# Mutating an antibody against a Bacillaceae HPr domain-containing protein

The target is an HPr domain-containing protein from Bacillaceae: MEKMVVFQIPSVGLSLQRIIEFVQLNTLFQSEIYLIKNKQRFNAKSITSIVSVVFTSKKEEEFIISVKGQNAEKDINKIIDFFGNNKLRIQ

The starting antibody Fv, numbered sequentially along its heavy (H:) and light (L:) chains: VH: EVKLVESGGGLVQPGGSLRLSCATSGFTFELYSMAWVRQPPGKALEWLAFIRNEYQGETTDYSASVKGRFTISRDNSQSILYLQMNTLRAEDSATYYCARSYYYDPLHGYWGQGTLVTVSA VL: QVLMTQTPLSLPVSLGDQASISCRSSQSVVSSDGYNYLEWYLQKPGQSPKLLIYKASNRYSGVPDRFSGSGSGTDFTLKISRVEAEDLGVYYCFQTLHNPRTFGGGTKLEIK

The two are predicted to dock like this:
């Protein structure tokens, strides 16, 4: 089972700490998690891969987050909740 | 600055055909699912058709009212959504809206302003 | 197809009244993730619909807190605690779990 969501970099940008928290969240899942940019898949459990992709991207740029696994529906919703209240989760 | 602009509406005879276009800008079109929705004058909204994004294989779903007569399609290189309408009937007379699907982006329900289709003898 | 039934079809109110709109689905709109895939839209005269509520109870950005959504499974309610003139129009519920996705028949909120 694969679930996908569009993620947009916030207009204020994304801090390194926030990126690390996102990657750490993903390592808790048995599902495979990918960030898709320009038709390339980046392992979203790799801090160096995701930091590199996000820091070379513009504010408000859009990506796909892909979740593959038996628990994909539950895991993608936890990722959505992580980003859902950007005001409350900055810093 | 998400924009969706429908065009191609007009007067057409029963049994005729019409192609609607939805020109989009301000978002990465190929990442989103897209939909057509219609509203007959003074009546309720009716969801018609849906086309999934590039990574989901651009698969489609239709309401029973238009399945087999209407075809949704997309041109990701031009960021344009289409609706091919064949075998038109008087009950197809409506304002037709394109909409960006709110797959997980519930904070941005975006619709065009609509294009009027009138099917009349 | 999932049938969405709204009641009432017309809801006359005075400004400042509380308003309550019901939406009932013919099938559950709860996914295995536990969320209700139910939205509320307002369409003002001459305008495209605007999103008010998503996942049954979450207000969209910029929507006043006098709007609240509740319910689960097949029964949903939109409440407006103090109706203002800008709230007048037709309200639609919309389910996004089952394809084809389906709107309710609409509820017209209008002045007595």
């Amino acid at each position: 089972m694969e679930k996908m969501v569009v993620f947009q970099i916030p207009s204020v940008g994304l801090s390194l700490q926030r990126i690390i928290e996102f990657v750490q969240l993903n390592t808790l899942f048995q599902s495979e998690i990918y960030l898709i940019k320009n038709k390339q898949r980046f392992n979203a459990k790799s801090i160096t891969s995701i930091v590199s992709v996000v820091f070379t991207s513009k504010k408000e740029e859009e990506f796909i987050i892909s979740v593959k696994g038996q628990n994909a529906e539950k895991d993608i919703n936890k990722i959505i909740d992580f980003f859902g209240n950007n005001k409350l989760r900055i810093q | 600055e998400v924009k969706l602009v429908e065009s191609g509406g007009g007067l057409v005879q029963p049994g005729g055909s019409l192609r609607l276009s939805c020109a989009t800008s301000g978002f990465t079109f190929e990442l989103y699912s897209m939909a057509w929705v219609r509203q007959p004058p003074g009546k309720a909204l009716e969801w018609l058709a849906f086309i999934r994004n590039e990574y989901q294989g651009e698969t489609t779903d239709y309401s029973a009212s238009v399945k087999g007569r209407f075809t949704i399609s997309r041109d990701n290189s031009q960021s344009i959504l289409y609706l091919q309408m064949n075998t038109l009937r008087a009950e197809d007379s409506a304002t037709y809206y394109c909409a960006r699907s709110y797959y997980y982006d519930p904070l941005h329900g975006y619709w065009g302003q609509g294009t009027l289709v009138t099917v009349s003898a | 197809q999932v049938l969405m039934t709204q009641t009432p079809l017309s809801l006359p109110v005075s400004l400042g009244d509380q308003a309550s709109i019901s939406c009932r689905s013919s099938q559950s709109v709860v996914s295995s993730d536990g969320y209700n895939y139910l939205e509320w839209y307002l369409q003002k005269p001459g305008q495209s619909p605007k999103l008010l509520i998503y996942k049954a109870s979450n207000r969209y950005s910029g929507v006043p807190d006098r709007f609240s959504g509740s319910g689960s499974g097949t029964d949903f309610t939109l409440k407006i605690s103090r109706v203002e003139a800008e709230d007048l129009g037709v309200y639609y519920c919309f389910q996004t779990l089952h394809n084809p996705r389906t709107f309710g028949g609409g509820t017209k909120l209008e002045i007595k």

All structures and binding outcomes here come from computed models of the complex, not from measurements.

## H:p.Tyr102Phe + H:p.Tyr103Ser

What happens when one CDR-H3 tyrosine loses its hydroxyl and the next its ring? Predicted affinity is higher, and this variant replaces the start as the reference, the design that later variants build on. H:Tyr103 rests against target Val5, whereas serine has no lasting contact, and neither does H:102 in either form. The contacts don't explain the gain.

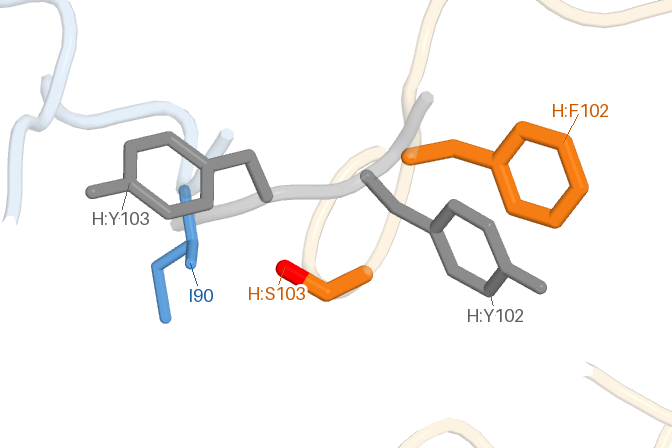
H:p.Tyr102Phe + H:p.Tyr103Ser, with the old binder laid onto the new pose, old side chains gray, new ones orange and target Ile90 blue. In every panel, a dashed line is a polar contact in that particular model; the discussion ignores those that don't recur across predictions.

## H:p.Ser33Asn + H:p.Tyr55Trp + L:p.Tyr54Asn

How does a larger CDR-H2 ring fare alongside asparagines in CDR-H1 and the light framework? The variant is expected to be a weaker binder and is dropped. H:Trp55 still covers target Met4, Ile36, Lys39 and Ile64, but loses tyrosine's hydrogen bond to the Lys39 backbone. The other positions hardly reach the target, yet the pose shifts, so no single mutation can be blamed.

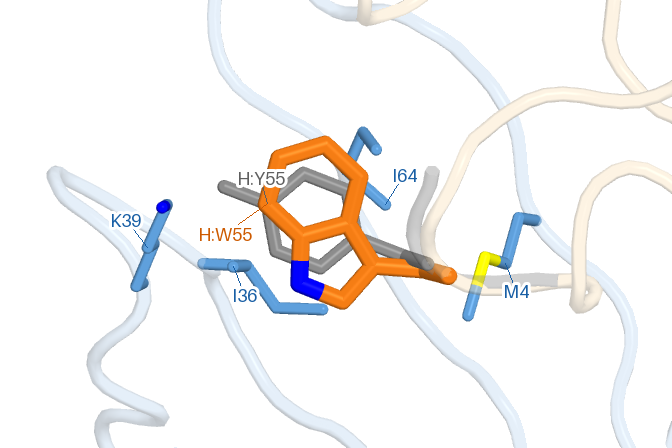
H:p.Tyr55Trp with target Met4, Ile36, Lys39 and Ile64.

## H:p.Glu54Phe + L:p.Ser31Arg + L:p.Asp33Leu

What if acids in CDR-H2 and CDR-L1 turn hydrophobic while CDR-L1 gains an arginine? Predicted affinity is about the same, so the reference stays. H:54 trades its salt bridge with target Lys39 for packing. As the pose moves, L:31, L:Ser32 and L:33 lose hydrogen bonds to target Glu73 or Asn77, while L:Tyr37 gains one to Glu73, perhaps compensating.

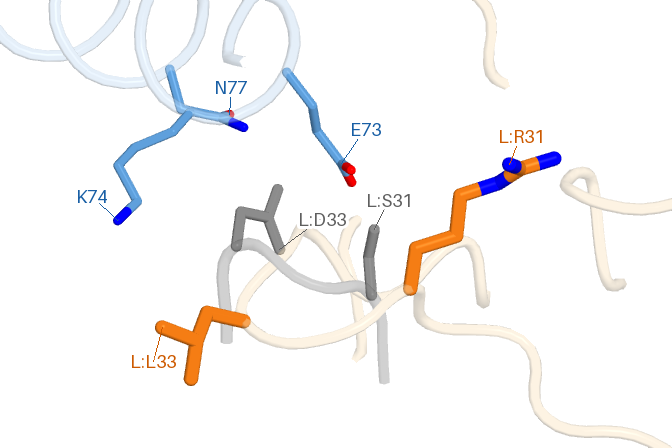
L:p.Ser31Arg + L:p.Asp33Leu with target Glu73, Lys74 and Asn77.

## H:p.Leu31Asn + H:p.Ser33Tyr + L:p.Tyr35Phe

What comes of adding an amide and a ring to CDR-H1 and removing a CDR-L1 hydroxyl? Predicted affinity is far lower, and the variant is discarded. It has no reliable modelled pose. In the reference, H:Leu31 nestles against target Val6, Glu62, Phe63 and Ile64, and L:Tyr35 hydrogen-bonds to target Asp81, interactions the replacements probably serve poorly.

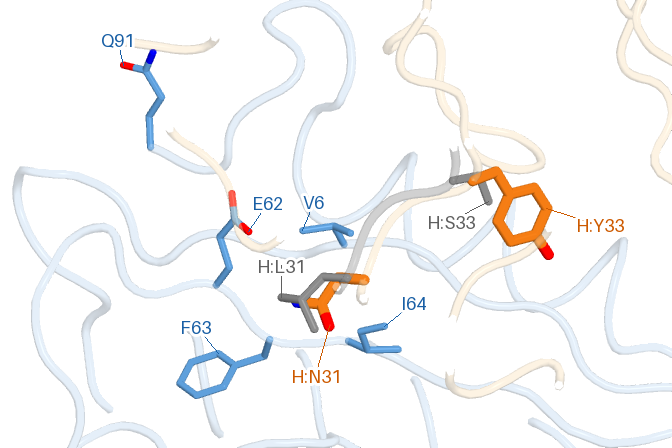
H:p.Leu31Asn + H:p.Ser33Tyr with target Val6, Glu62, Phe63 and Ile64.

## H:p.Tyr32Leu + H:p.Tyr55Lys + H:p.Tyr104Asp

And if each heavy-chain CDR gives up a tyrosine? This is expected to reduce affinity greatly, and the reference stands. The variant cannot be placed with confidence. The original rings lie against largely hydrophobic target residues: H:32 on Val6, H:55 on Met4, Ile36 and Ile64, and H:104 on Ile80. Charges probably suit such surfaces badly.

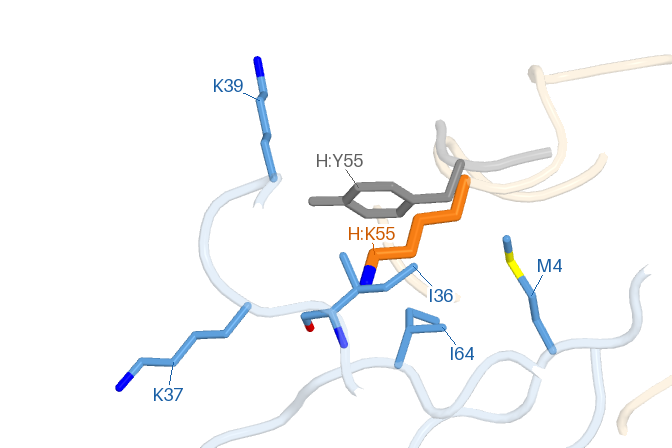
H:p.Tyr55Lys, laid onto the earlier design's pose, with target Met4, Ile36, Lys39 and Ile64.

## H:p.Leu31Asn + H:p.Pro106Tyr

How does the CDR-H1 asparagine do with a new CDR-H3 tyrosine? The pair gives lower predicted affinity and is not kept. H:Asn31 retains only target Ile64 from leucine's patch, and H:Tyr106 finds no stable partner. The shifted pose adds some contacts but breaks others, including H:Thr28's hydrogen bond to target Glu62. Both asparagine variants suggest that H:31 needs hydrophobic bulk.

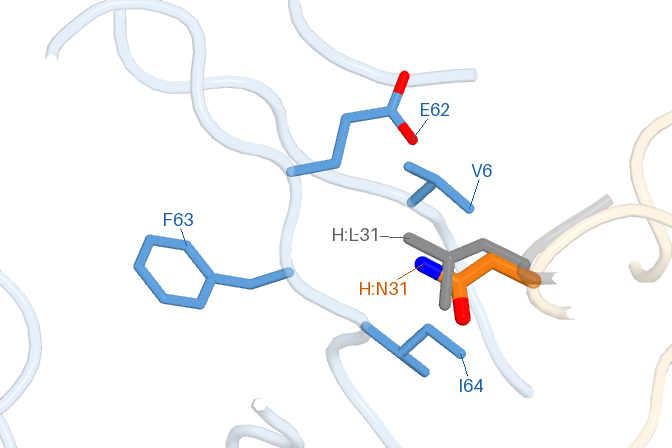
H:p.Leu31Asn with target Val6, Glu62, Phe63 and Ile64.

## L:p.Lys55His

What does histidine do in place of the CDR-L2 lysine? It is expected to reduce affinity, so lysine stays. L:Lys55 hydrogen-bonds to target Asn77, while histidine makes no persistent contact, probably because it is too short and rigid to reach.

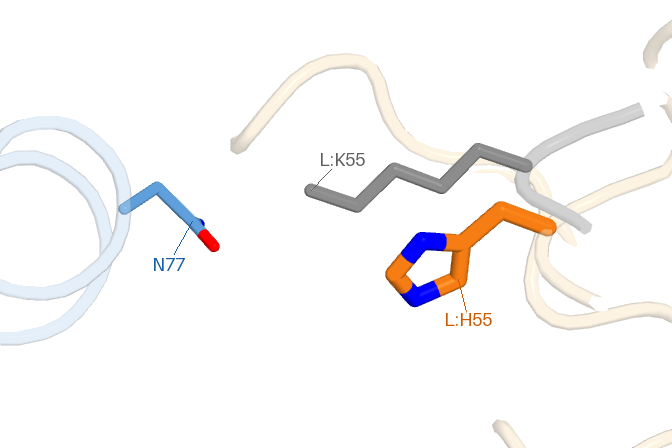
L:p.Lys55His with target Asn77.

## H:p.Leu31Tyr + H:p.Tyr55Phe + L:p.Ser31Asn

What about a ring in CDR-H1, one less hydroxyl in CDR-H2 and an amide in CDR-L1? Predicted affinity is essentially unchanged, and the reference is retained. H:Tyr31 and H:Phe55 cover the same target residues as their predecessors, and L:Asn31 preserves the hydrogen bond to target Glu73. H:55 loses its bond to the target Lys39 backbone, hinting that the ring matters more than the hydroxyl.

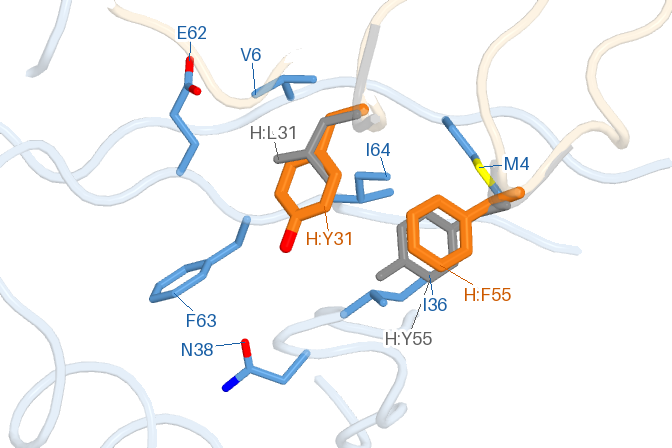
H:p.Leu31Tyr + H:p.Tyr55Phe with target Met4, Val6, Ile36, Glu62, Phe63 and Ile64.

## L:p.Asp33Glu

What does lengthening a CDR-L1 acid by one carbon do? The variant is expected to be a stronger binder and becomes the reference. Aspartate hydrogen-bonds to target Asn77 but sits near the like charge of target Glu73. Glutamate gives up that bond, still leans on Glu73 and forms a salt bridge with target Lys74, so its reach plausibly eases repulsion. The pose also adjusts, with L:Tyr37 replacing L:Ser32 as a hydrogen-bond partner of Glu73.

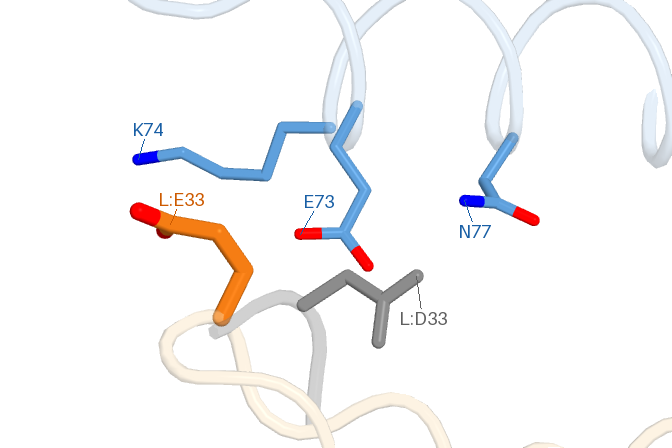
L:p.Asp33Glu with target Glu73, Lys74 and Asn77.

## H:p.Leu107Ala + L:p.Tyr54Trp + L:p.Leu97Tyr

What follows from trimming a CDR-H3 side chain while enlarging others in the light framework and CDR-L3? Predicted affinity is higher, and all three mutations carry forward. L:Trp54 grazes target Ile80, where tyrosine had no regular contact. H:107 and L:97 have no steady partner before or after, so the gain may arise indirectly, through the accompanying change in pose.

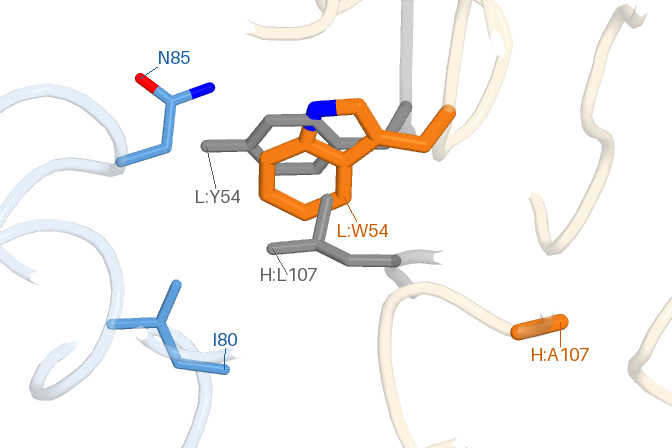
H:p.Leu107Ala + L:p.Tyr54Trp with target Ile80 and Asn85.

## H:p.Leu31Phe + H:p.Gly109Asp + L:p.Asn99Ser

How does phenylalanine in CDR-H1 combine with aspartate in CDR-H3 and serine in CDR-L3? Together they are expected to enhance affinity, making this the reference. H:Phe31 lies against target Glu62, Phe63 and Ile64 but leaves Val6, and the other two positions make no lasting contact.

Elsewhere, H:Phe102 and H:Tyr104 gain backbone-to-backbone hydrogen bonds with target strand residues Val6 and Met4, and L:Trp54 settles onto target Ile80. These may outweigh the loss of H:Tyr55's bond to target Lys39 and L:Glu33's contact with target Lys74, though no single mutation can take the credit.

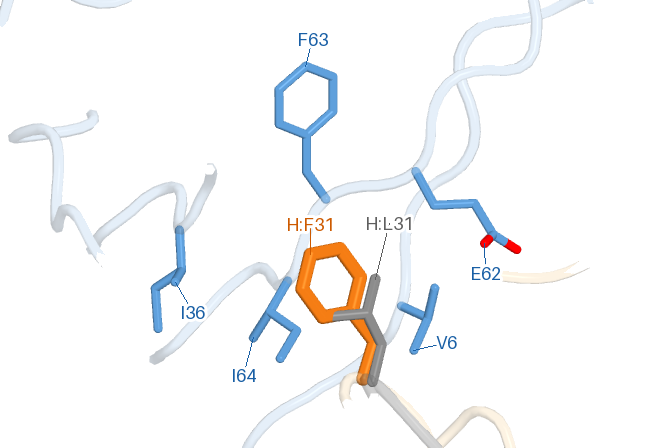
H:p.Leu31Phe with target Val6, Glu62, Phe63 and Ile64.

## H:p.Thr28Ser + L:p.Glu33Leu

What if CDR-H1 loses a methyl group and CDR-L1 a charge? Predicted affinity is much lower, and neither mutation is kept. Local contacts explain little: H:Ser28 still hydrogen-bonds to target Glu62, and L:Leu33 touches target Glu73 and Lys74. Leucine here was also part of an earlier neutral variant, so context may matter. The loss of H:Phe102's backbone bond to target Val6 could contribute.

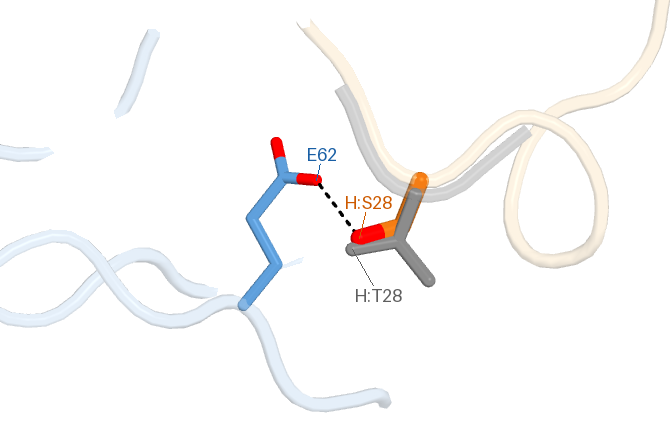
H:p.Thr28Ser with target Glu62.

## L:p.Tyr37Phe

What is the effect of removing this CDR-L1 hydroxyl? The variant is expected to be a weaker binder, so tyrosine remains. L:Tyr37 hydrogen-bonds to target Glu73, which phenylalanine merely brushes. The carboxylate apparently benefits from a donor here.

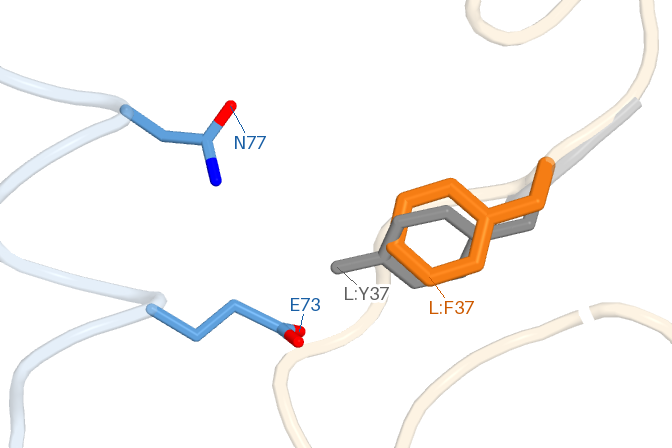
L:p.Tyr37Phe with target Glu73 and Asn77.

## H:p.Tyr55Trp + H:p.Phe102Arg + H:p.Ser103Thr

How does the CDR-H2 tryptophan fare with arginine and threonine in CDR-H3? The set is expected to reduce affinity sharply and is dropped. H:Trp55 keeps tyrosine's neighbours and H:Thr103 meets target Met4, but H:Arg102 loses the backbone bond to target Val6. Disturbed strand pairing is a plausible cause, although tryptophan, present in an earlier setback too, may share the blame.

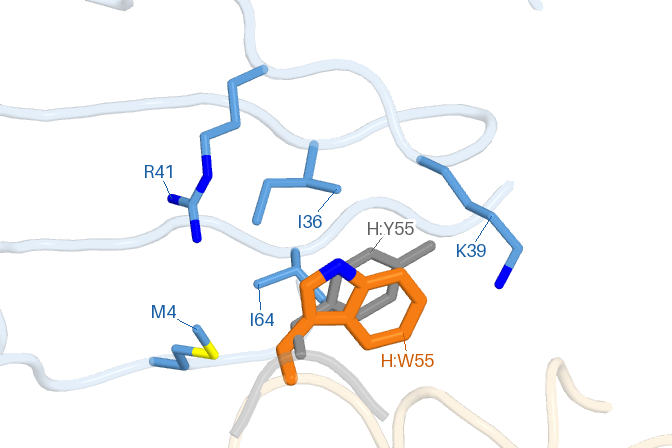
H:p.Tyr55Trp with target Met4, Ile36, Lys39 and Ile64.

## H:p.Tyr32Trp

What does a larger ring do at this CDR-H1 position? Predicted affinity is far lower, leaving the reference in place. Tryptophan still reaches target Val6 but loses tyrosine's packing and hydrogen bond with target Glu62. H:Phe102's backbone bond to Val6 also disappears, suggesting that the extra bulk disturbs CDR-H3.

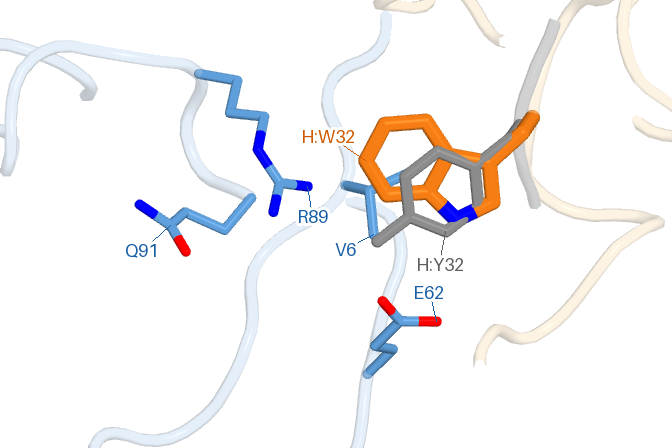
H:p.Tyr32Trp with target Val6 and Glu62.

## L:p.Tyr35Gln

And if a CDR-L1 ring becomes a flexible amide? The variant is expected to be a much weaker binder and is set aside. L:Tyr35 lies across target helix residues Glu73 and Asn77, which glutamine only skims, and L:Trp54 also loses its packing on target Ile80. The broad ring probably helps seat the light chain on this helix.

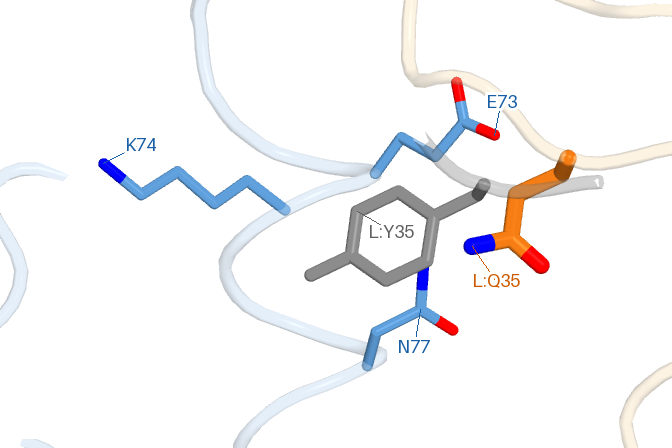
L:p.Tyr35Gln with target Glu73, Lys74 and Asn77.

## H:p.Tyr55Met + L:p.Ser31Val + L:p.Glu33Lys

What happens with methionine in CDR-H2 plus valine and lysine in CDR-L1? Predicted affinity is much lower, and the reference holds. No dependable pose emerges, so only the old contacts offer clues. Methionine removes the ring lying on target Met4, Ile36 and Ile64, valine cannot reproduce serine's hydrogen bond to target Glu73, and lysine reverses a charge beside the same helix.

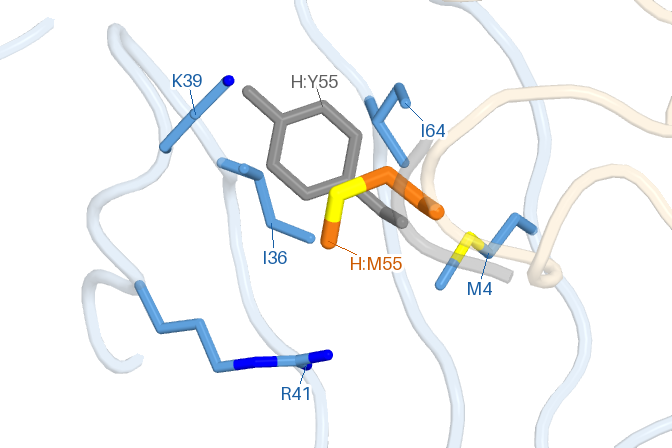
H:p.Tyr55Met with target Met4, Ile36, Lys39 and Ile64.

## The resulting design

The best design overall carries H:p.Leu31Phe + H:p.Tyr102Phe + H:p.Tyr103Ser + H:p.Leu107Ala + H:p.Gly109Asp + L:p.Asp33Glu + L:p.Tyr54Trp + L:p.Leu97Tyr + L:p.Asn99Ser. Its predicted affinity is far higher than the starting antibody's, and its interface is modelled with confidence.

Its sequence: VH: EVKLVESGGGLVQPGGSLRLSCATSGFTFEFYSMAWVRQPPGKALEWLAFIRNEYQGETTDYSASVKGRFTISRDNSQSILYLQMNTLRAEDSATYYCARSFSYDPAHDYWGQGTLVTVSA VL: QVLMTQTPLSLPVSLGDQASISCRSSQSVVSSEGYNYLEWYLQKPGQSPKLLIWKASNRYSGVPDRFSGSGSGTDFTLKISRVEAEDLGVYYCFQTYHSPRTFGGGTKLEIK

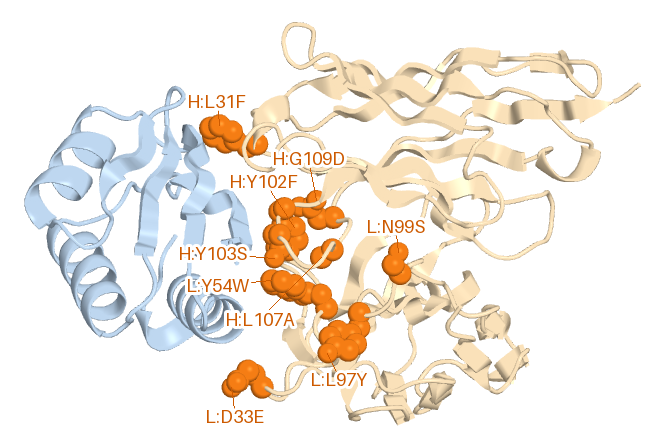
The whole final complex, with the target pale blue, the binder pale orange and side chains that differ from the start as orange spheres.

## What this target wants from a binder

On the target's strands, the predictions favor hydrophobic packing edged with polar contacts. That means a sizeable nonpolar or aromatic residue at H:31 against target Phe63 and Ile64, and a tyrosine-sized ring at H:55 over target Met4, Ile36 and Ile64. H:Thr28 and H:Tyr32 hydrogen-bond to target Glu62, H:Glu54 pairs with target Lys39, and the backbones of H:102 and H:104 bond to target Val6 and Met4.

On the target's helix, they favor hydrogen-bond donors at L:31 and L:37 for Glu73, lysine at L:55 for Asn77, and a ring at L:35 spanning both. Glutamate is preferred to aspartate at L:33, and L:Trp54 covers target Ile80.

The models argue most directly against tryptophan at H:32, glutamine at L:35, phenylalanine at L:37 and histidine at L:55. Less certainly, they disfavor asparagine at H:31, charges in place of the interface rings, and changes that cost CDR-H3 its backbone pairing with the target.